# Nanobody replacements at the interface with a molybdopterin synthase subunit

The target was the bacterial molybdopterin synthase sulfur carrier subunit.

Target sequence: MKIKLRFFGQLRDLTKRDEIELEVQNKTTVGDLIWLVGERFPQLREHLKVVSFAVDNEYATKDSELKDGNEVGLLPPISGGSHG

Starting nanobody, numbered sequentially rather than by an antibody scheme: QVQLVESGGGVVQTGDSLMLSCTVSGHTSGLDIMGWFRQTPRKQREFVAAISIKNGITIYGNSVKGRFTVSRDNAKNMVYLRMNSLKPEDTAVYFCAVYVDVSPDPVSFGYEEYWGQGTQVTVSS

Predicted starting complex, target first:
């Protein structure tokens, strides 16, 4: 299946891209996708520890299953963000 | 601590098949992803293949797609790489790696990485 991955904030600068398309297996989760992103863009690995993820403009968790055509946004925190 | 031992490397001919094994031992709770990487002396380490422990999905590097297959045996804590249609450019040291999820909650990501010592694969023309 095909996934569109969008980079926001400083992730755009680090990758020099607004977005990329990835082909992944059915049942791939957000967590699996993020691991793949860290392997393809090693310069992002530390940033990926603190980004939020949106699937089709809704916040997601690492266990969220992706579907064909999903748009996944990588959203860095503005400053000092926390989750809970 | 997690320890990894690769095995199954060797010298083979162009067109041959070979299977690598990786045995994972130690504190294995939280294993999420197991992968294979390879390195030649002049290049940075290249991603080869990975498998998610939880859901079994596989991811392949473009240079090996269609020729290599990654699989797992969760009961034995082993991951395998079957390499078919080997070419001289597949010659490298192959490393097994595991990624342990250490995130504090379901909306964040953090992995600890553990690496094996590598096993040599040499493909003669």
């Amino acid at each position: 299946m095909k996934i569109k991955l969008r980079f926001f904030g400083q992730l755009r600068d680090l990758t020099k891209r607004d977005e990329i398309e990835l082909e992944v297996q059915n049942k791939t989760t957000v967590g699996d996708l993020i691991w793949l992103v860290g392997e393809r863009f090693p310069q992002l690995r530390e940033h990926l520890k603190v980004v939020s993820f949106a699937v089709d403009n809704e916040y997601a968790t690492k266990d969220s299953e992706l579907k064909d055509g999903n748009e996944v946004g990588l959203l860095p925190p503005i400053s000092g963000g926390s989750h809970g | 601590q997690v320890q990894l031992v690769e095995s199954g490397g060797g010298v083979v001919q162009t067109g041959d098949s070979l299977m690598l094994s990786c045995t994972v031992s130690g504190h294995t709770s939280g294993l999420d992803i197991m992968g294979w990487f390879r390195q030649t002396p002049r290049k940075q380490r290249e991603f080869v293949a990975a498998i998610s422990i939880k859901n079994g999905i596989t991811i392949y590097g473009n240079s090996v797609k269609g020729r290599f297959t990654v699989s797992r045996d969760n009961a034995k804590n082993m991951v395998y790489l079957r390499m078919n249609s080997l070419k001289p450019e597949d010659t490298a040291v192959y490393f097994c790696a595991v990624y342990v999820d250490v995130s504090p909650d379901p909306v964040s990501f953090g992995y600890e990485e553990y690496w094996g010592q590598g096993t040599q694969v040499t493909v003669s023309s």

All structures and outcomes described here were computed, and none was tested experimentally.

## The CDR3 loop

The first mutant carried D105->E/V107->P. In the starting design, the backbone of binder D105 hydrogen-bonded to target K62, while V107 only grazed target V51, F53, A60 and T61. With these replacements, recognition of the target was predicted to deteriorate, and the starting design remained the current lead. No reliable binding geometry emerged. Either the longer acid or the rigid proline may have distorted the loop.

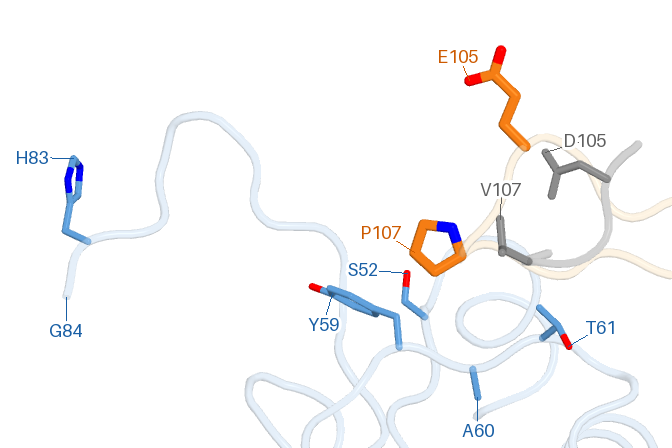
Binder replacements V107->P and D105->E, with old side chains in gray, new ones in orange, and target residues including A60 and T61 in blue. These views use one predicted model apiece and draw its polar contacts as dashes; the text follows the consensus of the predictions, so the two can differ.

D101->S/D105->Y/S108->I changed two binder aspartates that contacted target K62, D101 by a salt bridge and D105 through its backbone. S108 only brushed target K49, K62 and H83. The modelled association was disfavored relative to the current lead, and the binder could not be placed with confidence. Loss of the salt bridge was a plausible contributor, although it was not isolated.

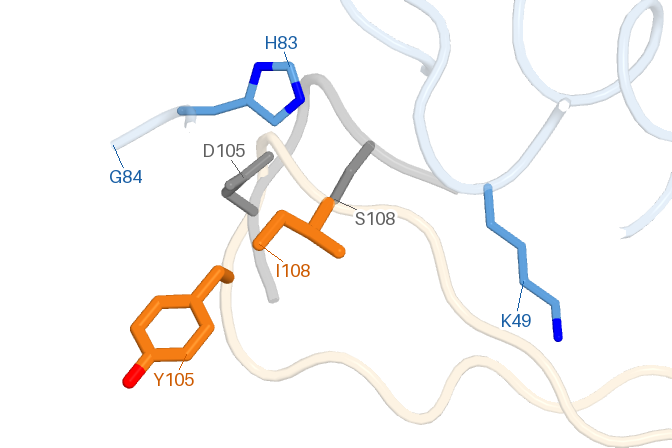
S108->I and D105->Y, overlaid on the earlier design's pose near target K49, H83 and G84.

Y99->F/F109->L altered two binder aromatics. Y99 lay against target W35 and hydrogen-bonded to E39, and F109 rested on target G31, I34 and F53. Predicted binding was about the same, and the current lead was retained. F99 still met W35 but lacked the hydroxyl for E39. L109 kept its predecessor's partners and added target K62, which also gained a hydrogen bond from the binder's S103 backbone. Preserved nonpolar packing apparently sufficed at both positions.

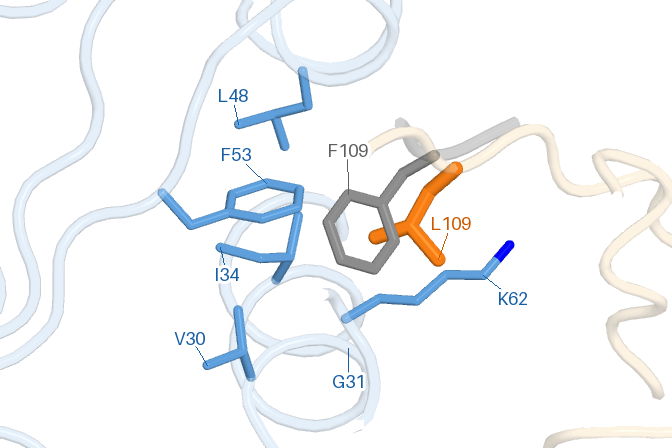
F109->L among target G31, I34, L48, F53 and K62.

D105->W was a lone replacement of the binder residue whose backbone bonded to target K62. Computed binding deteriorated versus the current lead, with no well-defined complex. A backbone contact did not explain this sensitivity to the side chain. The aspartate may have helped shape the loop, or tryptophan may have been too bulky.

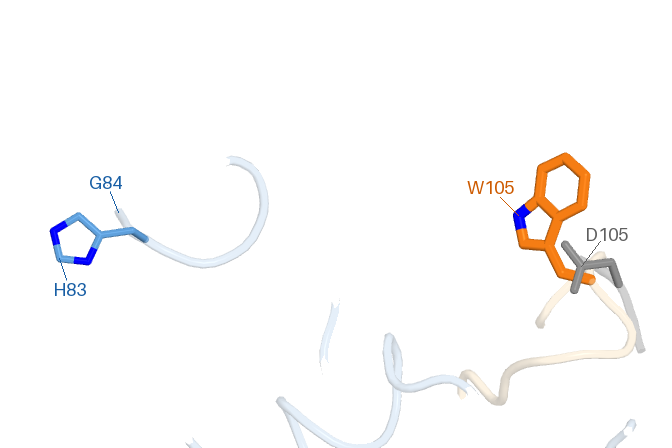
D105->W beside target H83 and G84.

A50->S/V107->D paired a CDR2 replacement, where A50 sat against target W35, with another at the loosely engaged V107. In the predictions, the pair seemed to hurt binding and left the binder's placement uncertain. Both replacements made a nonpolar side chain polar, and burying a hydroxyl or carboxylate without a partner could have been costly.

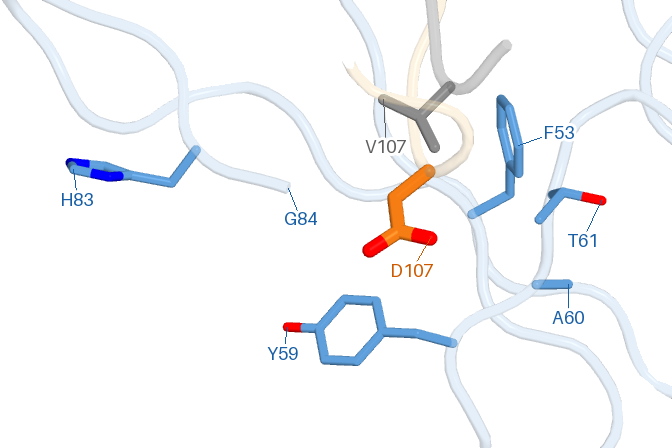
V107->D near target F53, Y59, A60 and T61.

## CDR2 and the target helix

N55->L removed a binder amide that hydrogen-bonded to target D32 and to the backbone of target K27. The prediction indicated that binding would be compromised, and it gave no dependable pose. Leucine is close to asparagine in size but cannot make side-chain hydrogen bonds, so this single replacement suggested that the polar contacts helped anchor CDR2.

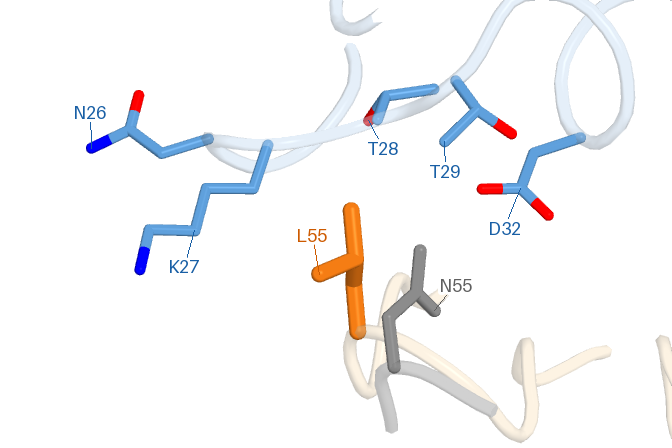
N55->L near target K27, T28, T29 and D32.

I57->L/D105->Q/Y111->F affected the packing of binder I57 against target Q25, K27 and D32, the D105 backbone bond to target K62, and the contact of Y111 with target W35. Recognition was expected to deteriorate. With no trustworthy structure, the cause could not be assigned, although every mutant that replaced D105 had fared worse.

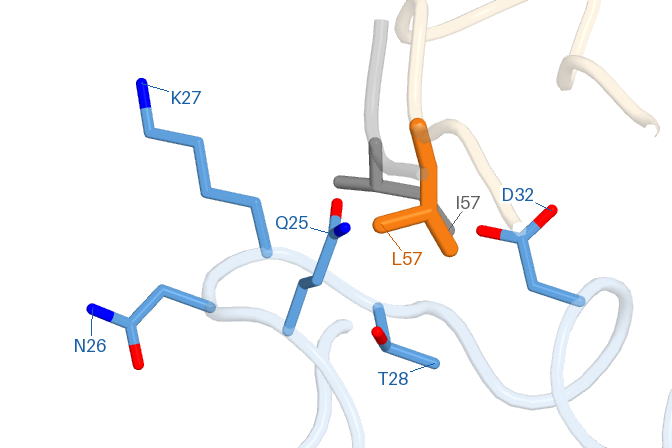
I57->L beside target Q25, K27 and D32.

Next came S52->P/I59->V/Y111->D. Binder S52 had only marginal contact with target D32, whereas I59 lay against target W35 and L36, and Y111 against W35. Predicted association was strongly disfavored relative to the current lead, still the starting design, and no clear binding mode was found. Shortening I59 and trading an aromatic ring for a charge probably uncovered W35, while proline may have strained CDR2.

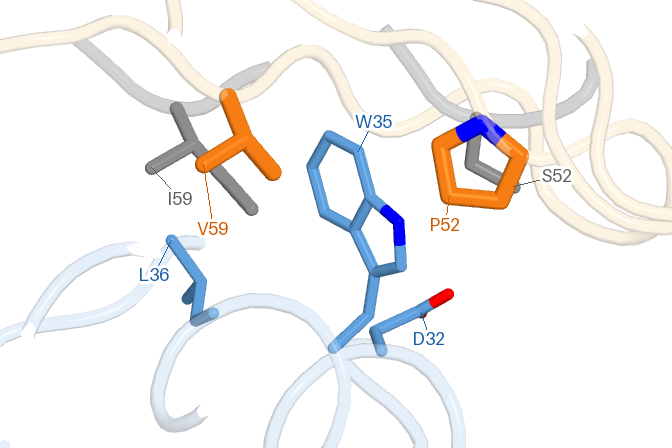
I59->V and S52->P with target D32, W35 and L36.

## The CDR3 tip and CDR1

V107->F/F109->I enlarged a binder residue that only skimmed the target and shrank one seated on target G31, I34 and F53. Predicted binding was stronger, and this mutant became the current lead. F107 packed against target A60 and T61, while I109 kept the old partners and added target K62. New hydrogen bonds joined the binder's S103 backbone to K62 and binder Y111 to the G31 backbone, although the salt bridge from binder E113 to target R45 was lost. The earlier L109 mutant had made similar contacts without an overall gain, which hinted at a role for the F107 ring, but neither replacement was tested alone.

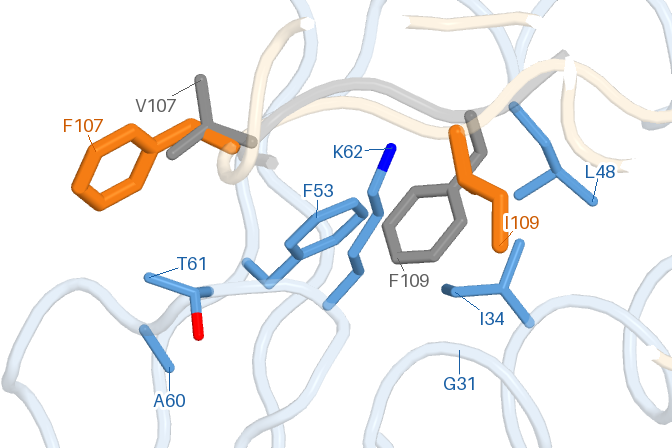
F109->I and V107->F with target G31, I34, F53, A60, T61 and K62.

L31->F changed a binder CDR1 residue that had no persistent contact with the target. Modelled binding improved over the current lead, and the replacement was carried forward. F31 made no lasting contact either, so direct packing did not explain the gain. However, binder D32 no longer sat close to target D32, suggesting that a shift in CDR1 relieved repulsion between the two acids.

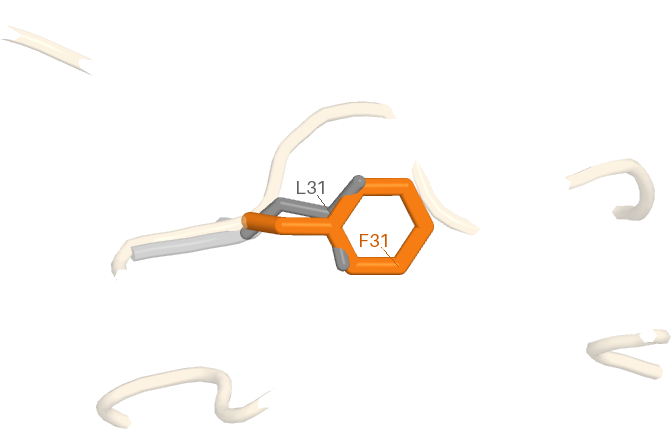
L31->F in the binder, with no target residue near enough to be drawn.

## Around target W35 and K62

In A50->Y/D101->Y, tyrosines replaced the binder alanine touching target W35 and the aspartate that packed and formed a salt bridge with target K62. The pair seemed to hurt predicted binding severely, and the complex was poorly defined. The space beside W35 may have been too tight for a ring at position 50, and position 101 could no longer complement the lysine's charge.

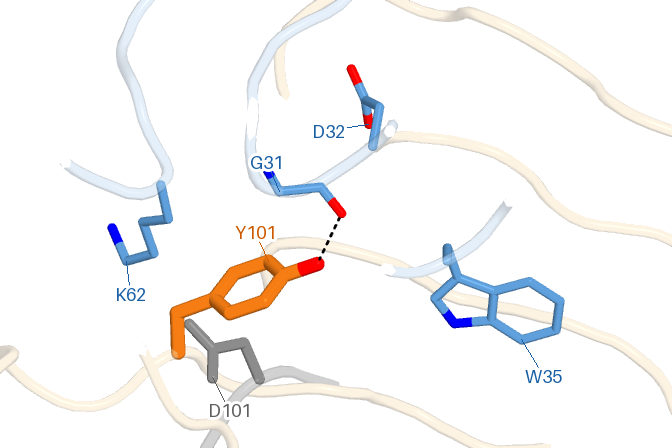
D101->Y near target G31, D32, W35 and K62.

I59->F/D101->S again replaced that aspartate, together with the binder isoleucine resting on target W35 and L36. Binding was expected to be greatly compromised. F59 kept both partners and reached target D32, while S101 offered K62 a hydrogen bond in place of the salt bridge. Binder I57 lost contact with target D32, and the backbones of binder D105 and S108 released K62. The larger ring may have displaced its neighbor, and the neutral serine may have loosened the grip of CDR3 on the lysine.

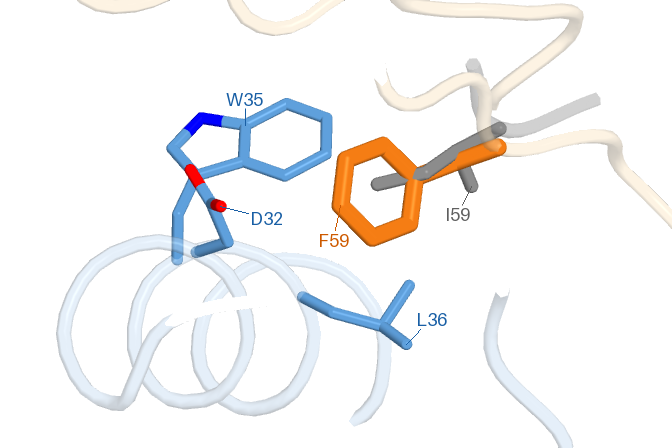
I59->F against target D32, W35 and L36.

I33->V/I109->D/Y111->K involved binder I33 and Y111, both against target W35, with Y111 also bonded to the target G31 backbone. I109 contacted target G31, I34, F53 and K62. Recognition was predicted to deteriorate sharply, and no credible arrangement of the two proteins resulted. Placing charges on a largely nonpolar surface was the likeliest cause, since they would have to shed water with little compensation.

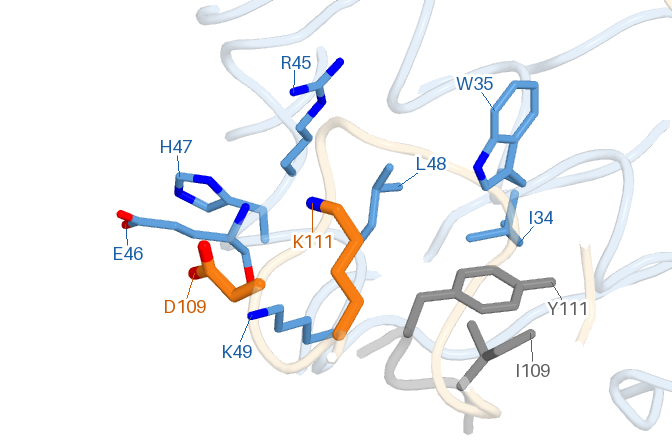
I109->D and Y111->K, superimposed on the earlier design's pose near target I34, W35, R45 and K49.

I57->H/Y99->M/Y111->G replaced the binder isoleucine lying along target Q25, K27 and D32, and both tyrosines touching target W35, including the one bonded to G31. Computed association was heavily disfavored relative to the current lead, and the binding mode was unresolved. Removing both rings probably dismantled much of the packing around W35, although the effect of the histidine could not be separated.

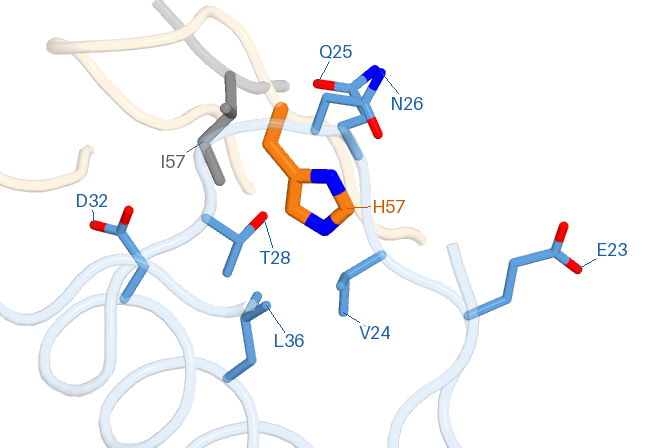
I57->H near target Q25, N26, T28 and D32.

## Contacts across CDR2 and CDR3

Before K54->R/I57->V/G110->D, binder K54 formed a salt bridge with target D63, I57 touched target Q25, K27 and D32, and G110 had no stable partner. Predicted binding after the replacements was stronger, and the mutant became the current lead. R54 preserved the bridge, V57 retained only K27, and D110 both packed against target K49 and formed a salt bridge with it. This added charge pair was a plausible source of the gain, but the three replacements were only assessed together.

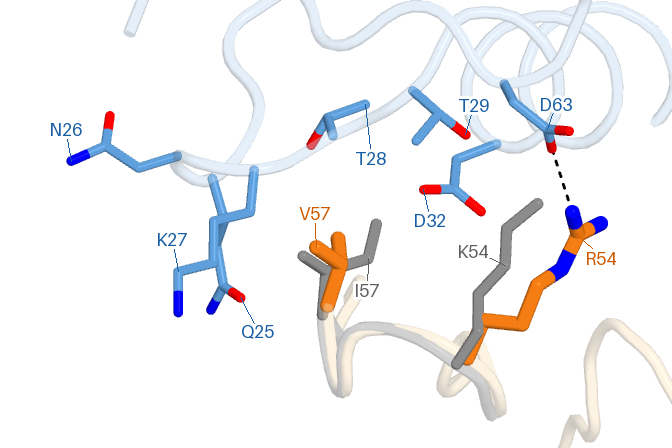
I57->V and K54->R with target Q25, K27, D32 and D63.

T58->Q/I109->Q changed binder T58, which hydrogen-bonded to target Q25 through backbone and side chain, and I109, which sat on target G31, I34, F53 and K62. Modelled binding deteriorated versus the current lead. Q58 kept the backbone bond and packed against Q25 but lost the side-chain bond. Q109 held only I34, while binder F37 gained contact with target W35. Glutamine appeared to suit this patch less well than phenylalanine, leucine or isoleucine, though the lost bond at position 58 may also have mattered.

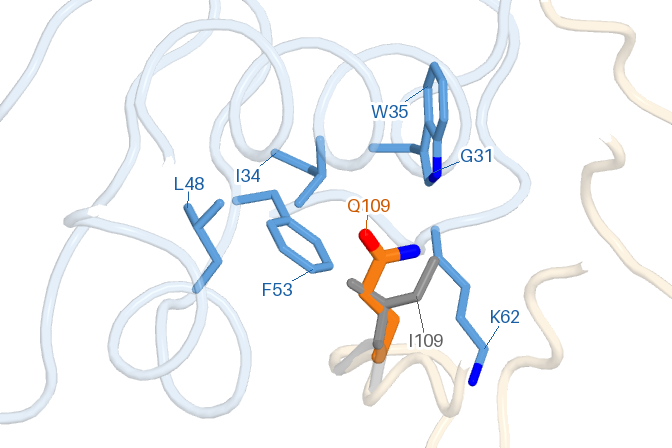
I109->Q among target G31, I34, F53 and K62.

R54->E/D101->E/S108->P altered the binder's salt bridges from R54 to target D63 and from D101 to target K62, along with the S108 backbone bond to K62. The combination seemed to hurt predicted binding badly, gave no convincing pose and was not kept. E54 would have faced a like charge, E101 may have been too long for its site, and proline could have bent the loop away from K62.

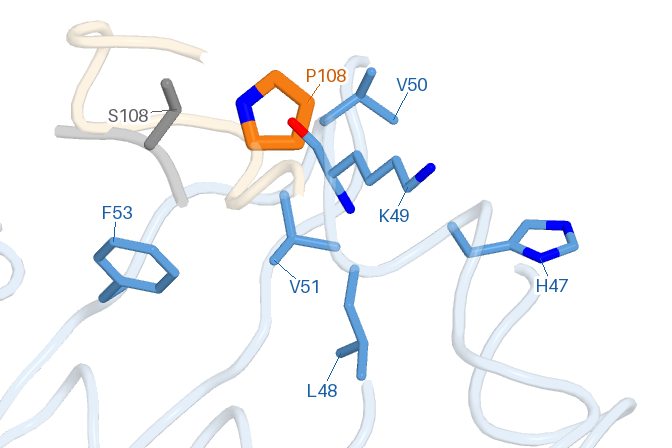
S108->P, placed on the earlier design's pose near target L48, K49, V51 and F53.

## The interface as a whole

The best design carried L31->F/K54->R/I57->V/V107->F/F109->I/G110->D. It was predicted to bind far better than the starting nanobody, and its interface was modelled with confidence.

Final sequence: QVQLVESGGGVVQTGDSLMLSCTVSGHTSGFDIMGWFRQTPRKQREFVAAISIRNGVTIYGNSVKGRFTVSRDNAKNMVYLRMNSLKPEDTAVYFCAVYVDVSPDPFSIDYEEYWGQGTQVTVSS

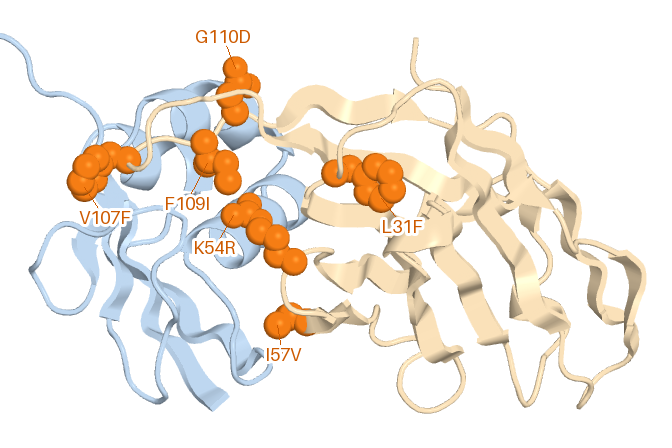
The final complex, with the target in pale blue, the binder in pale orange and the side chains that differ from the start as orange spheres.

The predictions favored a nonpolar enclosure for target W35, built from binder I33, F47, a small A50, I59 and aromatic rings at 99 and 111. They also favored a hydrophobic residue at binder position 109, against target G31, I34 and F53. The best combination paired isoleucine there with F107 on target A60 and T61.

Target K62 was the main polar anchor, held by binder D101 and the backbones of S103, D105, P106 and S108. In CDR2, the favored design kept hydrogen bonds from N55 to target K27 and D32, and from T58 to target Q25. It matched target D63 with a positive side chain at binder position 54 and target K49 with an acid at 110. Binder F31 helped without direct contact.

The predictions argued most directly against leucine at binder position 55 and tryptophan at 105. Combined replacements further suggested avoiding other departures from D105, loss of D101, polar or charged residues at 109, loss of the ring at 111, added bulk at 50 or 59, an acid at 54, and new prolines in the contacting loops.